Interviewer: The target is a STAS/SEC14 domain-containing protein from Anaerolineae.

Target sequence: METSYLYPKNMTIVTDCFRHGWTAYGDEPILIVELDAVDRHTIEQWLAFTIDLRSNWPDAAKPIYSIMDLSKNDVSMTHLAQKGVHDLSQYNPDLITHTGLVTQQSVLGTILNTTTTLLSRTMKTFNIRVFNNHDKAFQWLVGLMEQNQH

Starting nanobody, numbered sequentially: QVQLVESGGGLVQAGGSLRLSCAASRRLSFIQAMAWFRQAPGKEREFVAKIDLRDGSTTYGDSVKGRFTISRDNAEYLVYLQMDSLKPEDTAVYYCAASLVSEYATTPRRYQYWGQGTQVTVSS

Designer: Every structure and binding outcome here is computed, with no measured affinity behind it.

Interviewer: The first candidate changes the nanobody's phenylalanine 30 to isoleucine. This CDR1 residue rests against the target's helical Phe49, Asp52, Leu53 and Asn56, and its backbone hydrogen-bonds to target Trp22. Which way would binding move?

Designer: Probably nowhere; the prediction stays flat. Ile30 keeps only Phe49 and Leu53, while the binder gains polar contacts through Gln1 and Arg110, which may compensate. Phe30 stays.

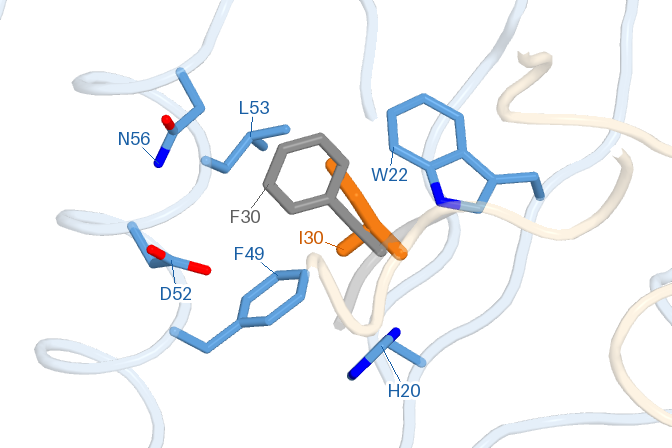
Phenylalanine 30 to isoleucine near Trp22, Phe49 and Leu53, with the old side chain gray, the new orange and target residues blue. Here and below, any dashes link polar atoms that lie close in one sampled model; the description keeps to bonds found in a majority of the models.

Interviewer: In CDR3, Leu100 lies against the target's Trp22, Pro29 and Trp57. Should leucine 100 to tryptophan be considered a gain in binding?

Designer: No, it is predicted to lose a great deal, and no reliable pose emerges. The double ring may be too bulky for this hydrophobic site.

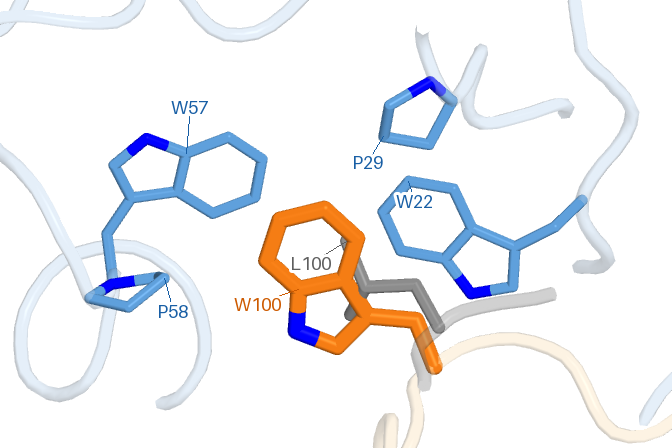
Leucine 100 to tryptophan, with target Trp22, Pro29 and Trp57.

Interviewer: Back at the target helix, tell me plainly whether phenylalanine 30 to tryptophan helps or harms.

Designer: Neither, really, as modelled. Trp30 covers the same four helix residues but loses the backbone bond to Trp22. This site seems to have room for a larger ring, without rewarding it.

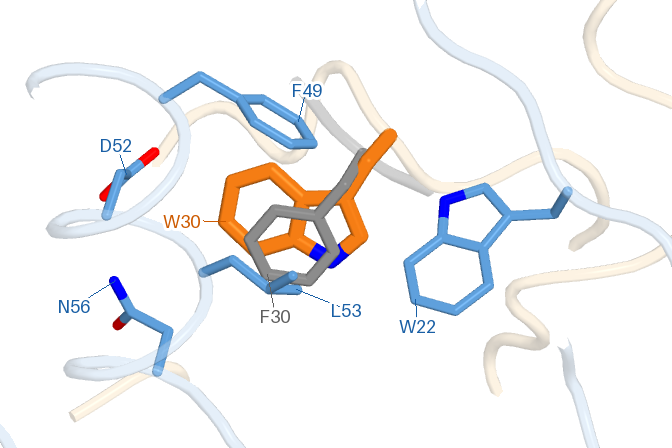
Phenylalanine 30 to tryptophan, with target Phe49, Asp52, Leu53 and Asn56.

Interviewer: CDR3's Val101 touches the target's Trp22 and Pro29. Is valine 101 to alanine deleterious?

Designer: No, it is predicted to be neutral. Ala101 only grazes Trp22, but the binder's Arg110 gains bonds to target Gly26 and Asp27, perhaps offsetting the lost packing. The working design is unchanged.

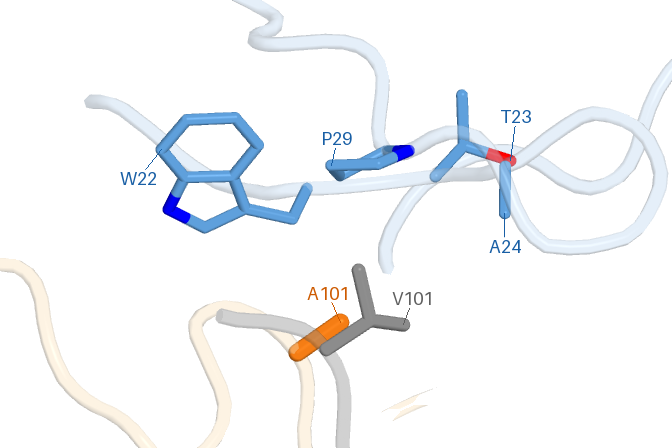
Valine 101 to alanine, with target Trp22 and Pro29.

Interviewer: In CDR3, Arg110 meets the target's Asp27, while Tyr113 sits on its Pro58 and hydrogen-bonds to its Asn56 backbone. With arginine 110 to isoleucine and tyrosine 113 to arginine, where would binding go?

Designer: Sharply downward, most likely, with no dependable placement on the target. The pair removes both a positive charge beside an acid and a ring against a proline, so I can't apportion the blame.

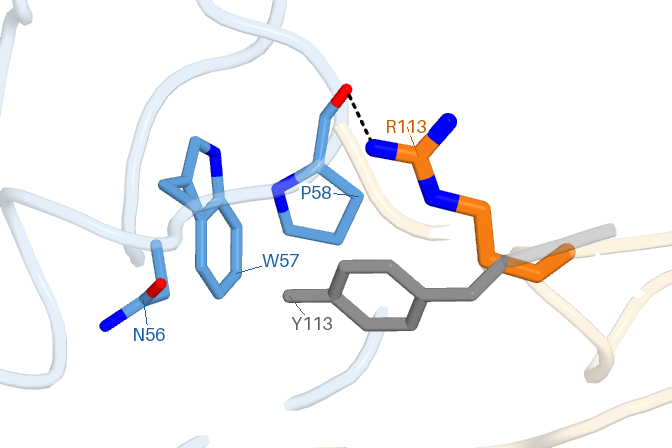
Tyrosine 113 to arginine, with target Asn56, Trp57 and Pro58.

Interviewer: Does leucine 100 to arginine gain binding at the target's Trp22, Pro29 and Trp57?

Designer: No, predicted binding falls steeply, and the complex is too uncertain to read. Burying a charge among those nonpolar rings is probably costly.

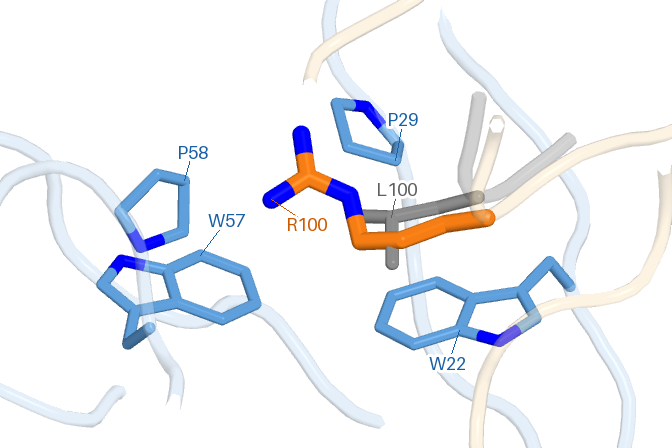
Leucine 100 to arginine, with target Trp22, Pro29 and Trp57.

Interviewer: Take phenylalanine 30 to arginine with leucine 100 to glutamine, replacing the residues on the target's helix and beside its tryptophans. Help or harm?

Designer: Serious harm is predicted, and there is no trustworthy pose. Two hydrophobic contacts turn polar at once, and either could be responsible.

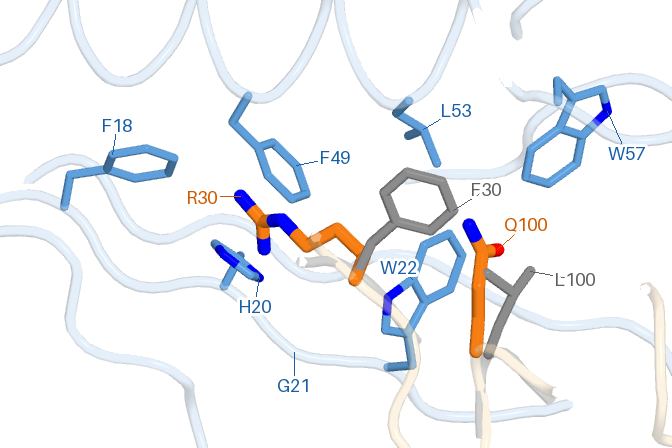
Phenylalanine 30 to arginine and leucine 100 to glutamine, laid onto the earlier design's pose near target Trp22, Phe49, Leu53 and Trp57.

Interviewer: Is phenylalanine 30 to arginine deleterious by itself?

Designer: Yes, severely so in the prediction, again without a settled pose. Although target Asp52 is nearby, Phe49 and Leu53 seem to call for a nonpolar partner. This change alone could account for the previous result.

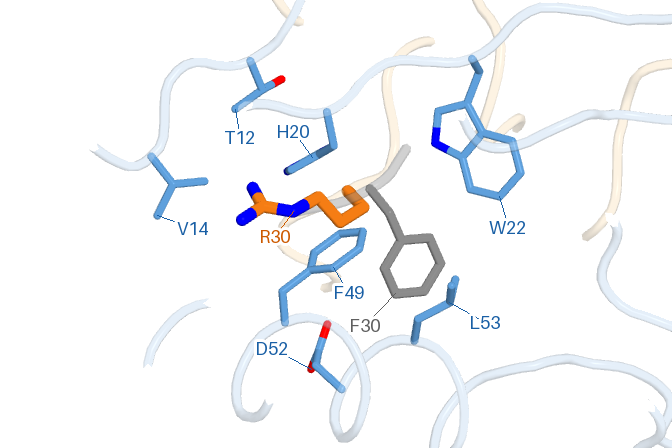
Phenylalanine 30 to arginine, with target Trp22, Phe49, Asp52 and Leu53.

Interviewer: CDR3's Arg109 forms a salt bridge with the target's Asp27. If the working design acquires arginine 109 to leucine, how would binding move?

Designer: It would probably stay level. Leu109 still leans on Asp27 without the charge pairing, so that bridge looks dispensable, perhaps because water competes for it. The change isn't kept.

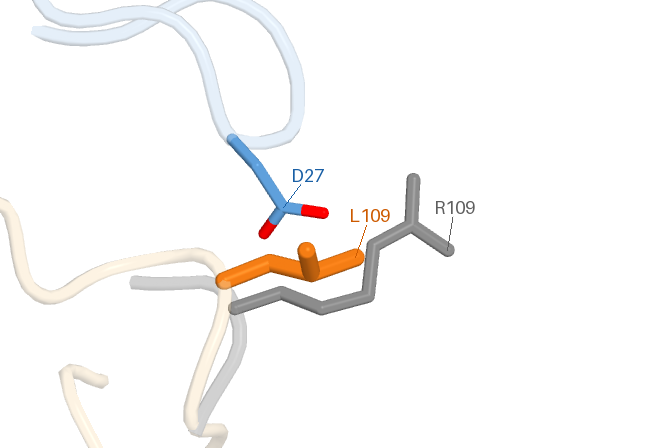
Arginine 109 to leucine, with target Asp27.

Interviewer: CDR1's Arg26 just brushes the target's Asn56. Is arginine 26 to asparagine, together with arginine 109 to lysine beside Asp27, a gain?

Designer: No, predicted binding is neutral. Asn26 hydrogen-bonds to Asn56, and Lys109 touches Asp27 without a salt bridge. A new hydrogen bond needn't bring a net benefit, and neither change carries forward.

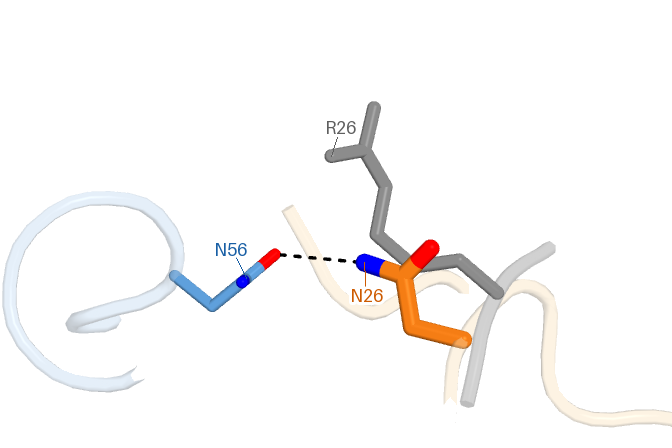
Arginine 26 to asparagine, with target Asn56.

Interviewer: Ser29, in CDR1, makes glancing contact with the target's His20, Phe49 and Asp52. Does serine 29 to aspartate help or harm?

Designer: Neither, by the prediction. Asp29 only skims target Thr12 and His20, so it is probably too peripheral to matter much. We still have the starting sequence.

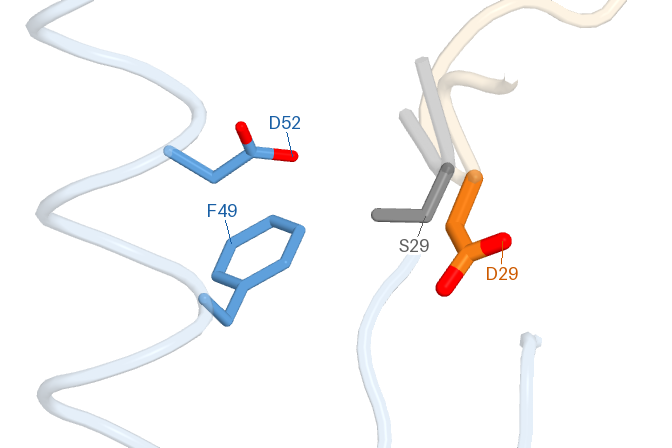
Serine 29 to aspartate, with target Phe49 and Asp52.

Interviewer: Is leucine 100 to phenylalanine deleterious, in that spot against the target's Trp22, Pro29 and Trp57?

Designer: No, it is predicted to be advantageous, and it becomes the working design. Phe100 keeps all three contacts and reaches target Pro58 too. A single flat ring probably fills the site better than leucine, without tryptophan's bulk or arginine's charge.

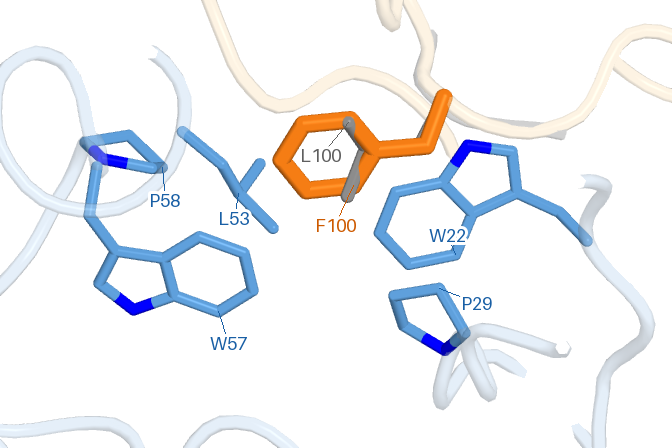
Leucine 100 to phenylalanine, with target Trp22, Pro29, Trp57 and Pro58.

Interviewer: In CDR3, Ala105 has no stable target contact, and Arg109 still pairs with target Asp27. Given alanine 105 to serine and arginine 109 to alanine, which direction would binding take?

Designer: Upward, most likely, and both join the working design. Ser105 makes no lasting contact either, and Ala109 rests against Asp27. The contacts don't explain the gain, and neither change can claim it alone.

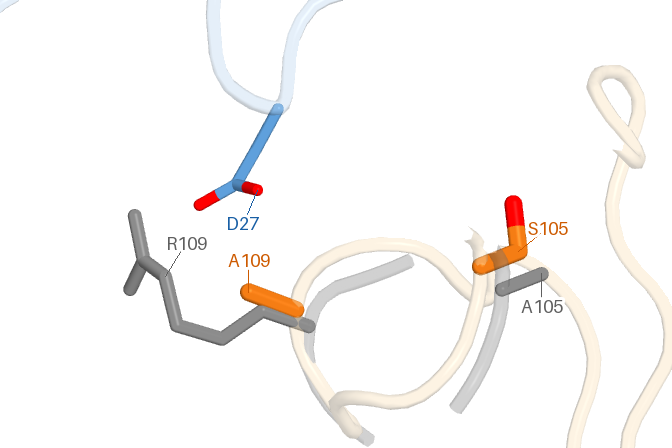
Arginine 109 to alanine and alanine 105 to serine, with target Asp27.

Interviewer: Ser29 lightly touches the target's His20, Phe49 and Asp52, and Arg110 lies against its Asp27. Should serine 29 to valine with arginine 110 to phenylalanine count as a gain?

Designer: No, a large loss is predicted. Val29 grazes His20 and Asp52, while Phe110 lies on Gly26 and Asp27. I suspect the acidic loop misses its positive partner, especially with Arg109 gone, but valine could contribute.

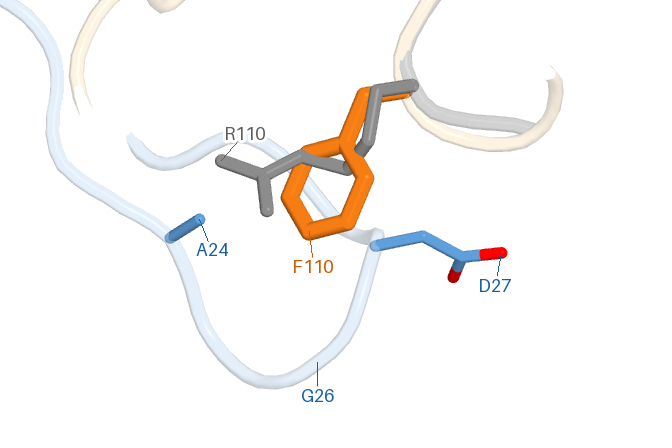
Arginine 110 to phenylalanine, with target Ala24, Gly26 and Asp27.

Interviewer: CDR1's Gln32 sits against the target's Trp22. Plainly, does glutamine 32 to aspartate help or harm?

Designer: It helps predicted binding and is carried forward. Asp32 has only faint contact with target Thr12, Gly21 and Trp22, and the binder's Gln1 gains a backbone hydrogen bond to target Asn56. A shorter side chain may let the nanobody settle better, though the contacts leave the reason unclear.

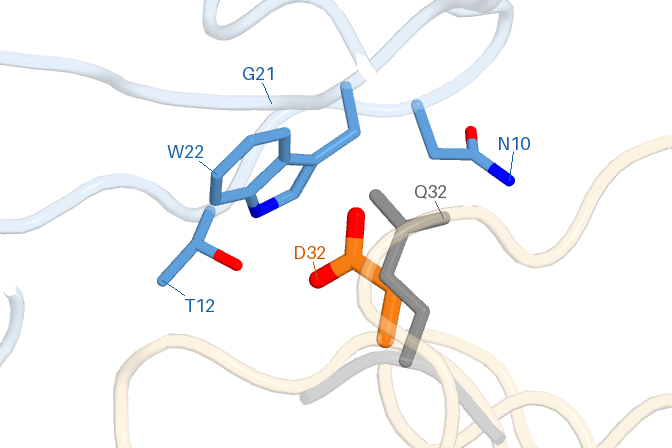
Glutamine 32 to aspartate, with target Thr12, Gly21 and Trp22.

Interviewer: Val101 now covers the target's Trp22, Thr23, Ala24 and Pro29, while Arg110 bonds to its Gly26 backbone and forms a salt bridge with Asp27. Is valine 101 to methionine with arginine 110 to tyrosine deleterious?

Designer: Yes, the predicted drop is large. Met101 retains only Pro29, Tyr110 touches Asp27 without either bond, and the binder's Phe100 loses contact with target Leu53. Lost strand packing and lost charge pairing are both plausible causes.

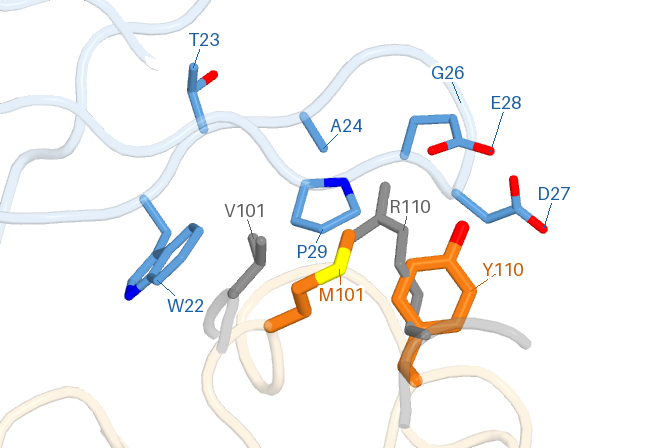
Valine 101 to methionine and arginine 110 to tyrosine, with target Trp22, Gly26, Asp27 and Pro29.

Interviewer: Phe30 still spans the four target helix residues and bonds to Trp22. Where would phenylalanine 30 to threonine send binding?

Designer: Far downward, most likely. Thr30 touches just Trp22 and Phe49, and the binder's Ser29 and Asp55 lose hydrogen bonds to the target. Unlike isoleucine and tryptophan earlier, threonine is probably too small and polar to cover Leu53.

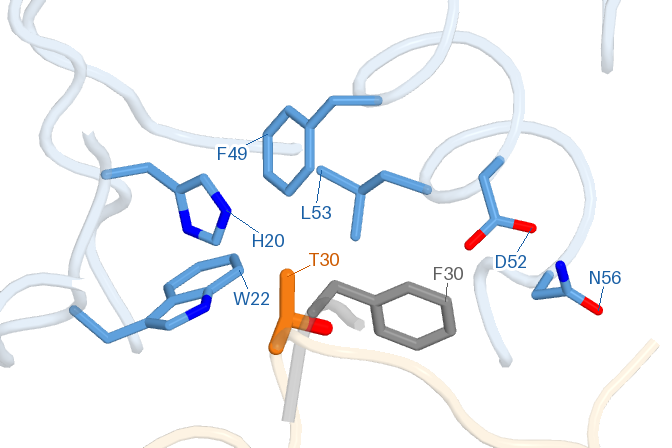
Phenylalanine 30 to threonine, with target Trp22, Phe49 and Leu53.

Interviewer: Tyr113 remains on the target's Pro58, bonded to the Asn56 backbone. Is tyrosine 113 to glutamate a gain?

Designer: No, it loses heavily in the prediction, and no convincing pose remains. Glutamate offers no ring for the proline and, when charged, cannot donate a hydrogen bond as tyrosine's hydroxyl can, which may explain it.

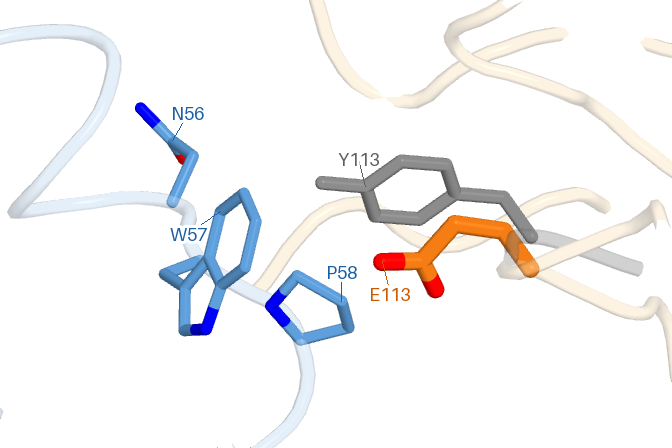
Tyrosine 113 to glutamate, with target Asn56, Trp57 and Pro58.

Interviewer: Which design comes out best overall?

Designer: The one combining glutamine 32 to aspartate, leucine 100 to phenylalanine, alanine 105 to serine and arginine 109 to alanine. It is predicted to bind far better than the start, with a confidently modelled interface.

Its sequence is: QVQLVESGGGLVQAGGSLRLSCAASRRLSFIDAMAWFRQAPGKEREFVAKIDLRDGSTTYGDSVKGRFTISRDNAEYLVYLQMDSLKPEDTAVYYCAASFVSEYSTTPARYQYWGQGTQVTVSS

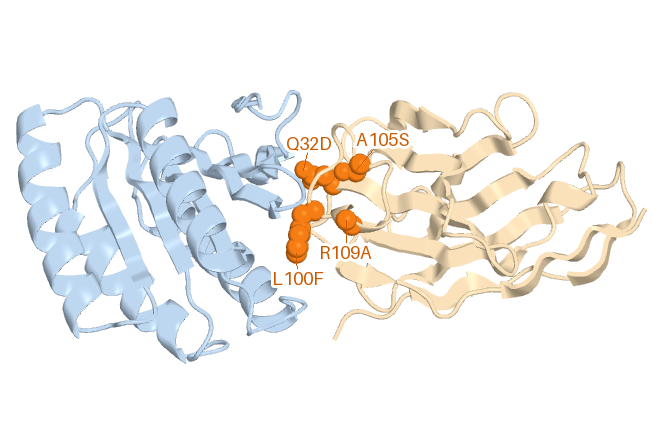
The whole final complex, with the target pale blue, the binder pale orange and the side chains that differ from the start as orange spheres.

Interviewer: So what does this target want from a binder?

Designer: The predictions favor two hydrophobic anchors. Binder position 30 needs a sizeable nonpolar side chain against the target's Phe49 and Leu53: phenylalanine, isoleucine or tryptophan, avoiding arginine and threonine. Position 100, among the target's Trp22, Pro29, Trp57 and Pro58, is more selective. Phenylalanine beats leucine, while tryptophan and arginine fare badly.

Around those anchors, they favor keeping the binder's Tyr113 on target Pro58, rather than a charged residue, and Arg110 at the target's Gly26 and Asp27. Every candidate lacking Arg110 does much worse, though each carries a second change. Aspartate is preferred to glutamine at binder position 32, and position 101 accepts valine or alanine. Position 109 needs no charge, and alanine there does well when paired with Ser105. Above all, the predictions favor preserving the fit of the anchors over adding polar contacts at the edges.